Q: Which surface of the target does this nanobody cover? The target is a helix-turn-helix transcriptional regulator from Campylobacterales, possibly just one domain of it.

Target: MEAYQKIKMIRKILGLSQEEFASKIGMKQRNYSYLENGQYELSYRVLRSIIETYDVNLCWFWYGKGEMFCK

Starting nanobody: QVQLQESGGGLVQAGGSLRLSCAASGNISSDNSMGWYRQAPGKEREFVASIIRTGRTRYADSVKGRFTISRDNAKNTVYLQMNSLKPEDTAVYYCAVLQVIYGGGARLKEYWGQGTQVTVSS

In silico complex, binder last:
Amino acid sequence: MEAYQKIKMIRKILGLSQEEFASKIGMKQRNYSYLENGQYELSYRVLRSIIETYDVNLCWFWYGKGEMFCK
Amino acid sequence: QVQLQESGGGLVQAGGSLRLSCAASGNISSDNSMGWYRQAPGKEREFVASIIRTGRTRYADSVKGRFTISRDNAKNTVYLQMNSLKPEDTAVYYCAVLQVIYGGGARLKEYWGQGTQVTVSS
């Protein structure tokens, strides 16, 4: 599963619109839409912001191990 | 395959309280969201509240401060405490589960309960 697909899955499980999700990481909705659809390269800075803002488990994100979110 | 059983609906006077429960059974992955939606006669189904396994919650603006969602992960059960009820809260309340299905390219799957009637009289 590609990184952009995991990011979309995170957003959907949280029940957030693209605009809501993007605003909390300081991103305009249009740019986030490109990211979520795999049309934009995922930068380290953006990934770090997503992980920190939404408490995403990095082992799940990179290796598929454990649960999607940190405790 | 997930089955959902709502309970706790009923008739209550404005200003009163009700507590809804929804027990999920079947094959539940740990990556899920549990929540409540409602539908009043002649209206579209609308989001009320949701909670993920780690406790992060979301609420519709119309219920913030009056409704509280919680879950018991050991029982796969979600609760909706509804306080300060208003006649406009009258609706059928539906439990919903959204979960990740892994394998063959991960997918999201939605499951819905039968609904429980909540009626708030003035």

A: It covers a largely hydrophobic patch formed by the target's helical M9, I13 and L14, along with nearby loop residues such as M1, G15, D55, E67, M68 and F69. Numbering is sequential along each chain and follows no antibody scheme. All structures and outcomes here come from computation, not experiment.

Q: Is V to L at position 100 predicted to strengthen the binder's hold on the target?

A: No, predicted binding gets much weaker. V100, in CDR3, rests against the target's M9 and I13, whereas the leucine variant has no reliably modelled complex. The longer side chain may not fit a space that suits valine.

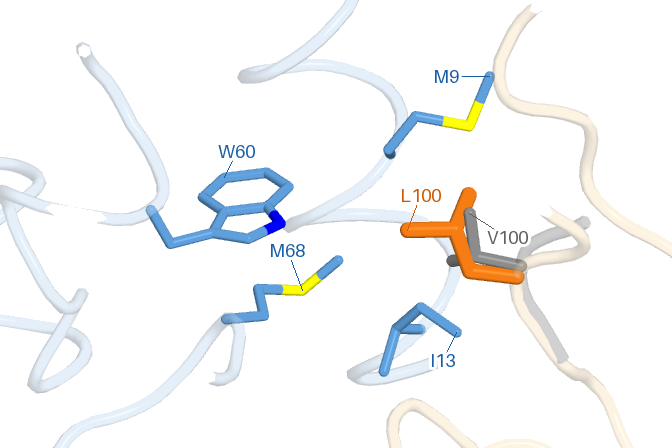
V to L at position 100 is shown near target M9, I13, W60 and M68, with the old side chain gray, the new one orange and target residues blue. Throughout, dashed lines are the polar contacts of just the one model drawn; a bond that most other predictions lack is treated as absent in the text.

Q: Would D to L at position 31, with R to W at position 56, help or hurt?

A: Hurt, badly, in the prediction. D31 in CDR1 hydrogen-bonds to the backbone of target M68. R56 in CDR2 forms a salt bridge with target D55 and a hydrogen bond to the T53 backbone. Both replacements give up charged groups, but the variant yields no dependable structure, and neither can be blamed alone.

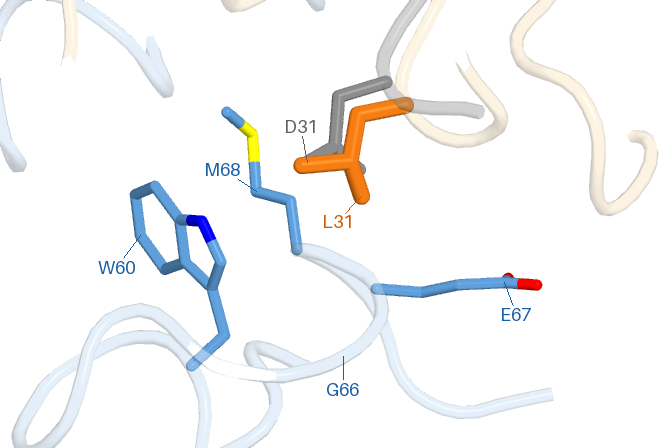
D to L at position 31 is shown with target W60, G66, E67 and M68.

Q: Tell me whether the variant with A to G at position 106 gains or loses predicted affinity.

A: It gains predicted affinity and becomes the parent sequence. A106 in CDR3 lies against target M1 and M9, which glycine only grazes, while the binder's Y102 now reaches M1. Removing the methyl group may give the loop room or flexibility to settle better.

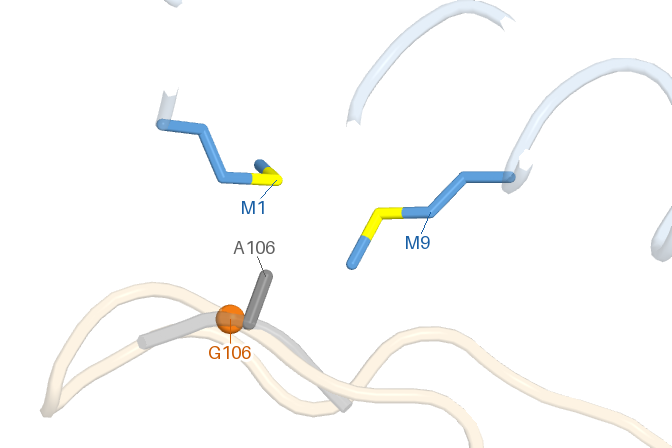
A to G at position 106 is shown with target M1 and M9.

Q: Do R to L at position 58 and G to W at position 105 tighten the modelled interaction?

A: No, predicted binding gets weaker. In CDR2, position 58 trades its hydrogen bond to the target's G15 backbone for contact with L14. In CDR3, where glycine hardly meets the target, tryptophan spreads across M1, K6, W60, Y63 and G64. However, the binder's I52 loses I13 and L14, and its T54 loses F69. The new contacts seem to come at the expense of the central packing, though the mutations' shares are unclear.

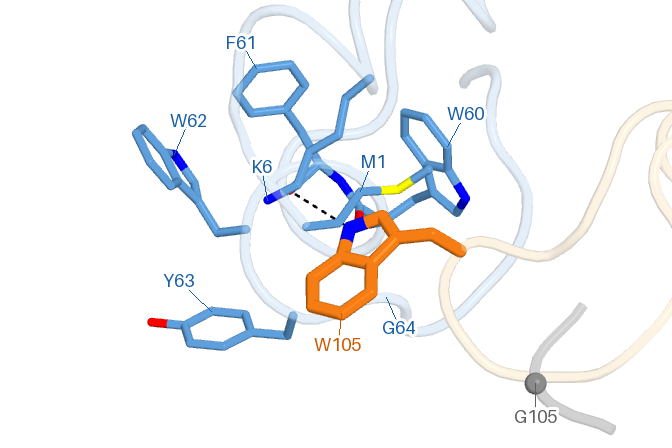
G to W at position 105 is shown with target M1, K6 and W60 through G64, the old binder laid onto the new pose.

Q: Would S to I at position 30, with G to E at position 103, help or hurt?

A: Help, by the prediction, and both pass into the parent sequence. Position 30 in CDR1 touches target E67 before and after, and position 103 in CDR3 makes no lasting contact either way. The contacts don't explain the gain or show which mutation provides it.

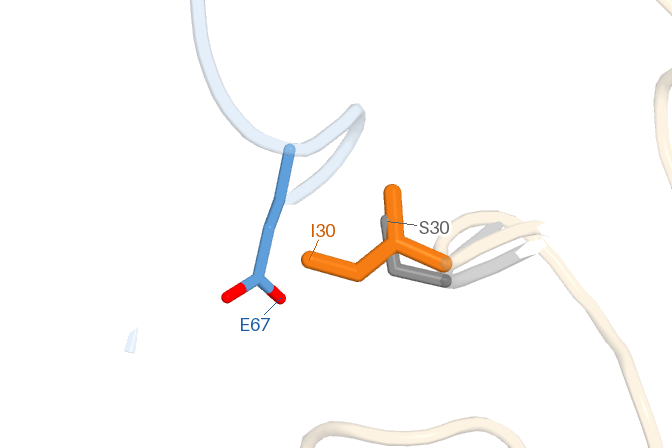
S to I at position 30 is shown with target E67.

Q: Tell me whether G to L at position 106 raises or lowers expected affinity.

A: It lowers expected affinity sharply. Leucine presses against target M1 and M9, but the binder's Y102 loses both its M1 contact and its hydrogen bond to W60. Bulk here appears to displace a more useful neighbour.

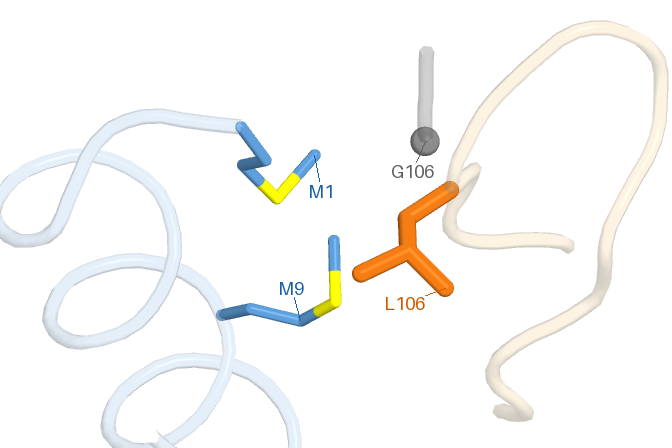
G to L at position 106 is shown with target M1 and M9.

Q: Are S to A at position 33 and I to V at position 101 predicted to strengthen binding?

A: No, predicted binding weakens. Position 33 in CDR1 touches target I13 with or without its hydroxyl, and position 101 in CDR3 has no stable contact as either residue. The contacts leave this loss unexplained.

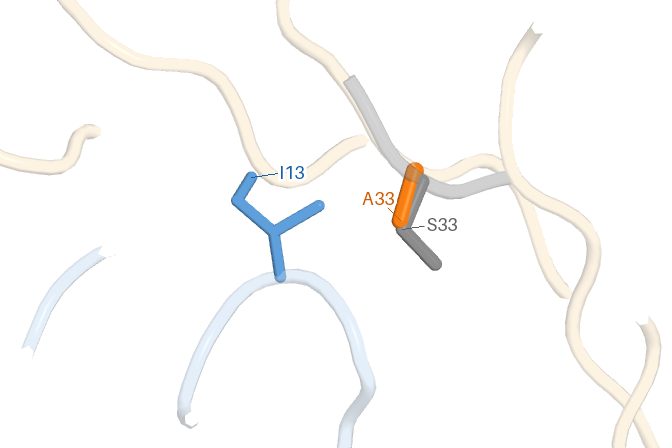
S to A at position 33 is shown with target I13.

Q: Would R to I at position 53 help or hurt?

A: It is predicted to hurt a great deal. R53 in CDR2 forms a salt bridge with target E67, which the shorter, uncharged isoleucine scarcely reaches. The bridge between binder R56 and target D55 also disappears, so this acidic edge seems to need a long, positive partner.

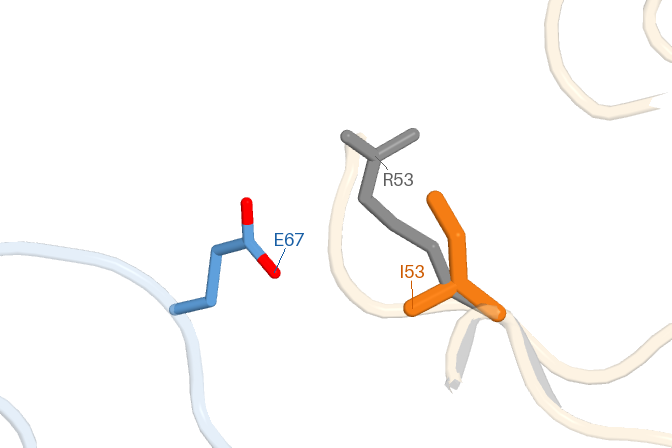
R to I at position 53 is shown with target E67.

Q: Tell me whether I to V at position 101, with E to D at position 110, gains or loses predicted affinity.

A: Neither; predicted affinity is about unchanged, and the parent sequence stays. These CDR3 positions have no persistent target contact before or after. This hints that alanine at 33 caused the earlier loss, although that mutation is never seen alone.

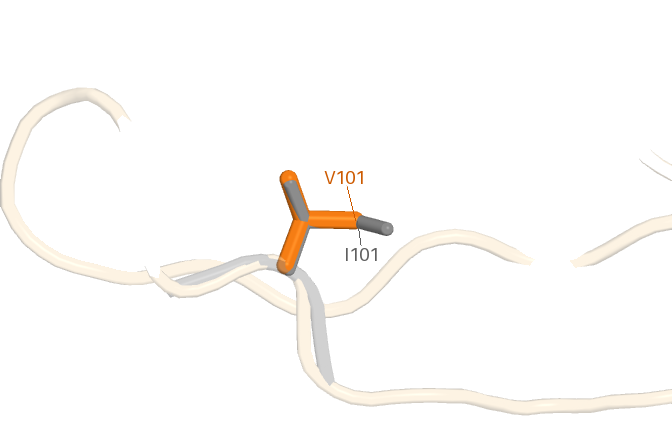
I to V at position 101 is shown, with no target residue close enough to draw.

Q: Do R to L at position 58 and L to E at position 108 improve the computed hold on the target?

A: No, computed binding gets far weaker. Position 58 again gives up its hydrogen bond to target G15, lying against L14 and L16 instead. L108 in CDR3 covers target M9, K12 and I13; glutamate keeps the first two but loses I13, as does the binder's I52. A charge probably suits this greasy patch poorly, but either mutation could contribute.

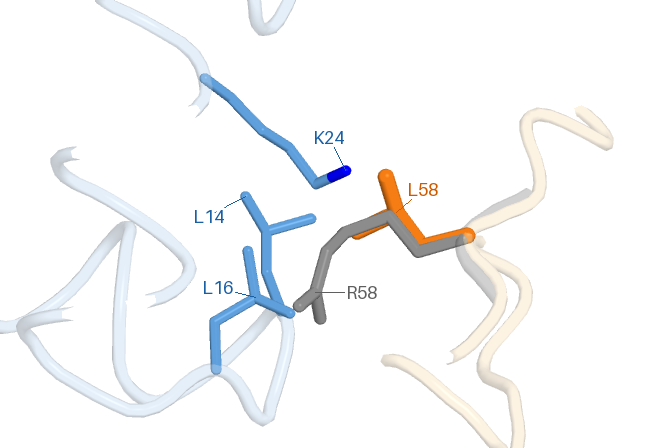
R to L at position 58 is shown with target L14, L16 and K24, the old binder laid onto the new pose.

Q: Would K to E at position 109 help or hurt?

A: Neither, really, in the prediction, so it isn't kept. This CDR3 position has no regular target contact with either charge. Binder R56 loses its packing against target Y54, at little apparent cost.

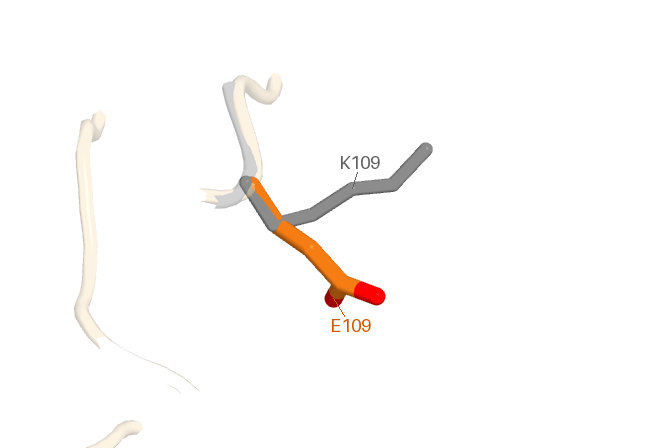
K to E at position 109 is shown, with no target residue close enough to draw.

Q: Tell me whether the variant with T to A at position 57 gains or loses predicted affinity.

A: Neither; it is expected to bind much like the parent sequence, which stays. Although it lies between two contacting arginines in CDR2, position 57 doesn't steadily engage the target as threonine or alanine.

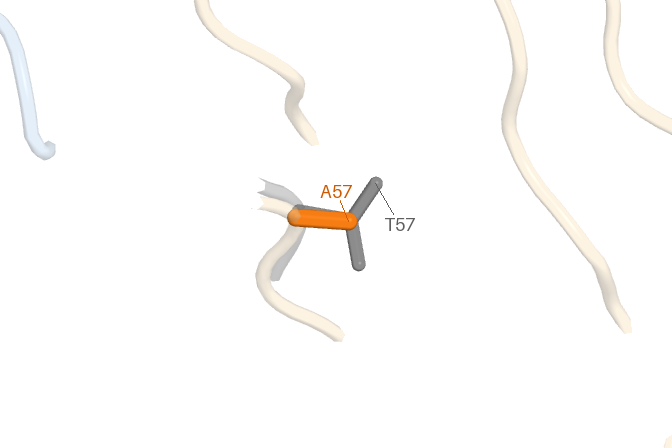
T to A at position 57 is shown, with no target residue close enough to draw.

Q: Is I to L at position 52 predicted to strengthen the hold?

A: No, predicted binding gets much weaker. I52 in CDR2 nestles among target I13, L14 and F69. Leucine loses L14, and binder R56 loses its hydrogen bond to the target's T53 backbone. The two side chains are the same size, so the position of the branch probably matters.

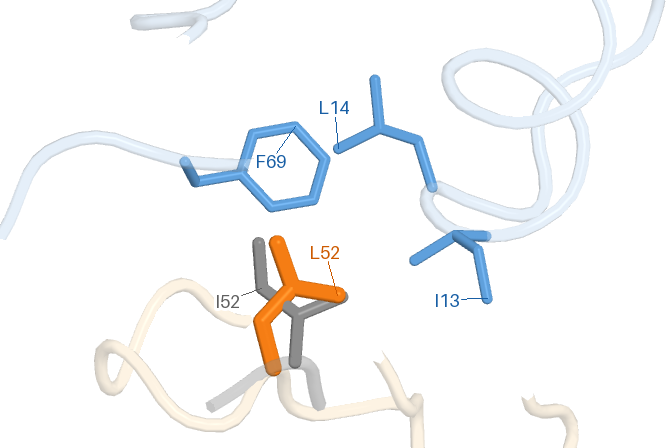
I to L at position 52 is shown with target I13, L14 and F69.

Q: Would L to T at position 98, with G to A at position 106, help or hurt?

A: Hurt, according to the prediction. L98 in CDR3 leans on target K12 and I13, while the smaller, polar threonine only brushes I13. Alanine at 106 regains target M1 and M9, but binder Y102 loses M1, reversing the earlier gain in contact. That reversal could account for the loss, leaving threonine's share uncertain.

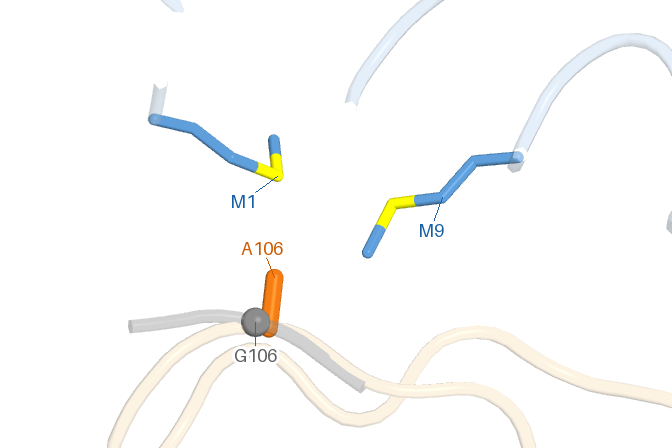
G to A at position 106 is shown with target M1 and M9.

Q: Tell me whether D to Y at position 31, with I to P at position 52, gains or loses predicted affinity.

A: It loses predicted affinity heavily, and no trustworthy binding arrangement emerges. Tyrosine replaces the aspartate that bonds to the target's M68 backbone, while proline removes the isoleucine covering I13, L14 and F69 and may distort CDR2. Either could be responsible.

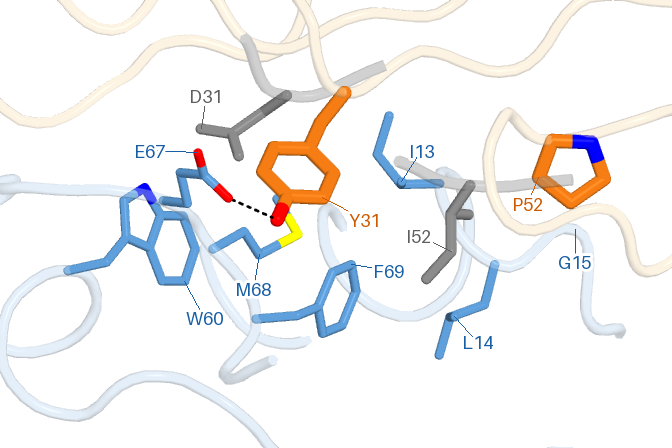
D to Y at position 31 and I to P at position 52 are shown with target I13, L14, G15, W60, E67, M68 and F69.

Q: Does T to I at position 54 strengthen modelled binding?

A: No, modelled binding stays roughly where it was, and the mutation isn't adopted. Both branched side chains sit against target F69 from CDR2. Binder R56 stops packing against target Y54 and shifts its hydrogen bond from the T53 backbone to that of Y54, apparently an even trade.

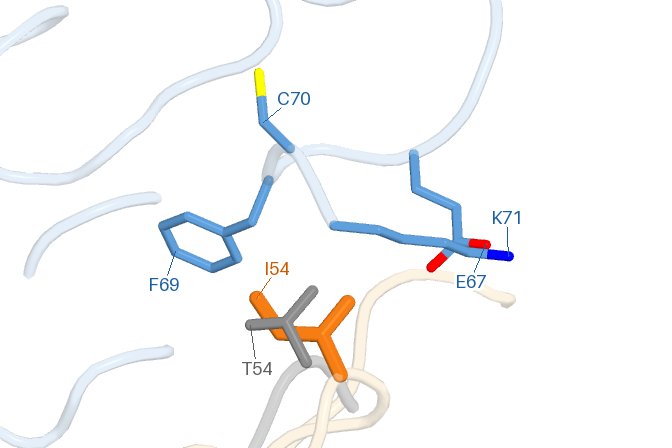
T to I at position 54 is shown with target E67, F69, C70 and K71.

Q: Which design comes out best overall?

A: The one carrying S to I at position 30, G to E at position 103 and A to G at position 106. It is predicted to bind far better than the start, with moderate confidence in the modelled interface.

Final nanobody: QVQLQESGGGLVQAGGSLRLSCAASGNISIDNSMGWYRQAPGKEREFVASIIRTGRTRYADSVKGRFTISRDNAKNTVYLQMNSLKPEDTAVYYCAVLQVIYEGGGRLKEYWGQGTQVTVSS

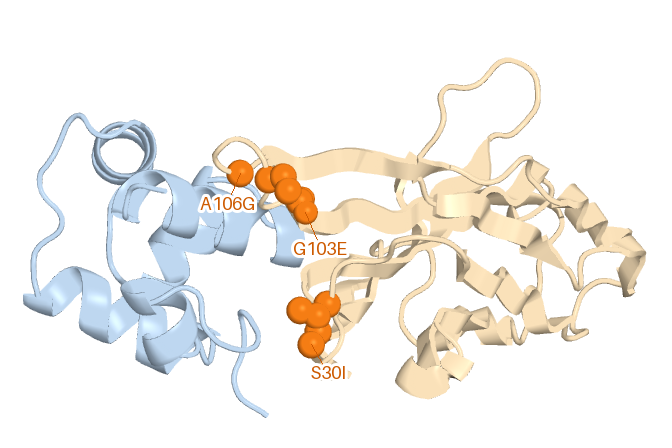
The whole final complex is shown, target pale blue and binder pale orange, with side chains that differ from the start as orange spheres.

Q: What does this target want from a binder?

A: The predictions favor closely fitted hydrophobic side chains over the target's M9, I13, L14 and F69. The binder supplies I52 and V100, where even leucine is costly, supported by L98 and L108. Glycine is preferred at 106, apparently letting Y102 reach target M1 while bonding to W60.

Around that centre, they favor arginine at 53 opposite target E67. They also support keeping the binder's D31, S33, R56 and R58, though these change only in paired mutations. I30 and E103 help as a pair, while positions 54, 57, 101, 109 and 110 tolerate the substitutions tried.

The changes to avoid, on these predictions, are bulk at 106, altered branching in the hydrophobic centre and loss of the E67 salt bridge. Extra contacts are a poor bargain when they displace the existing packing.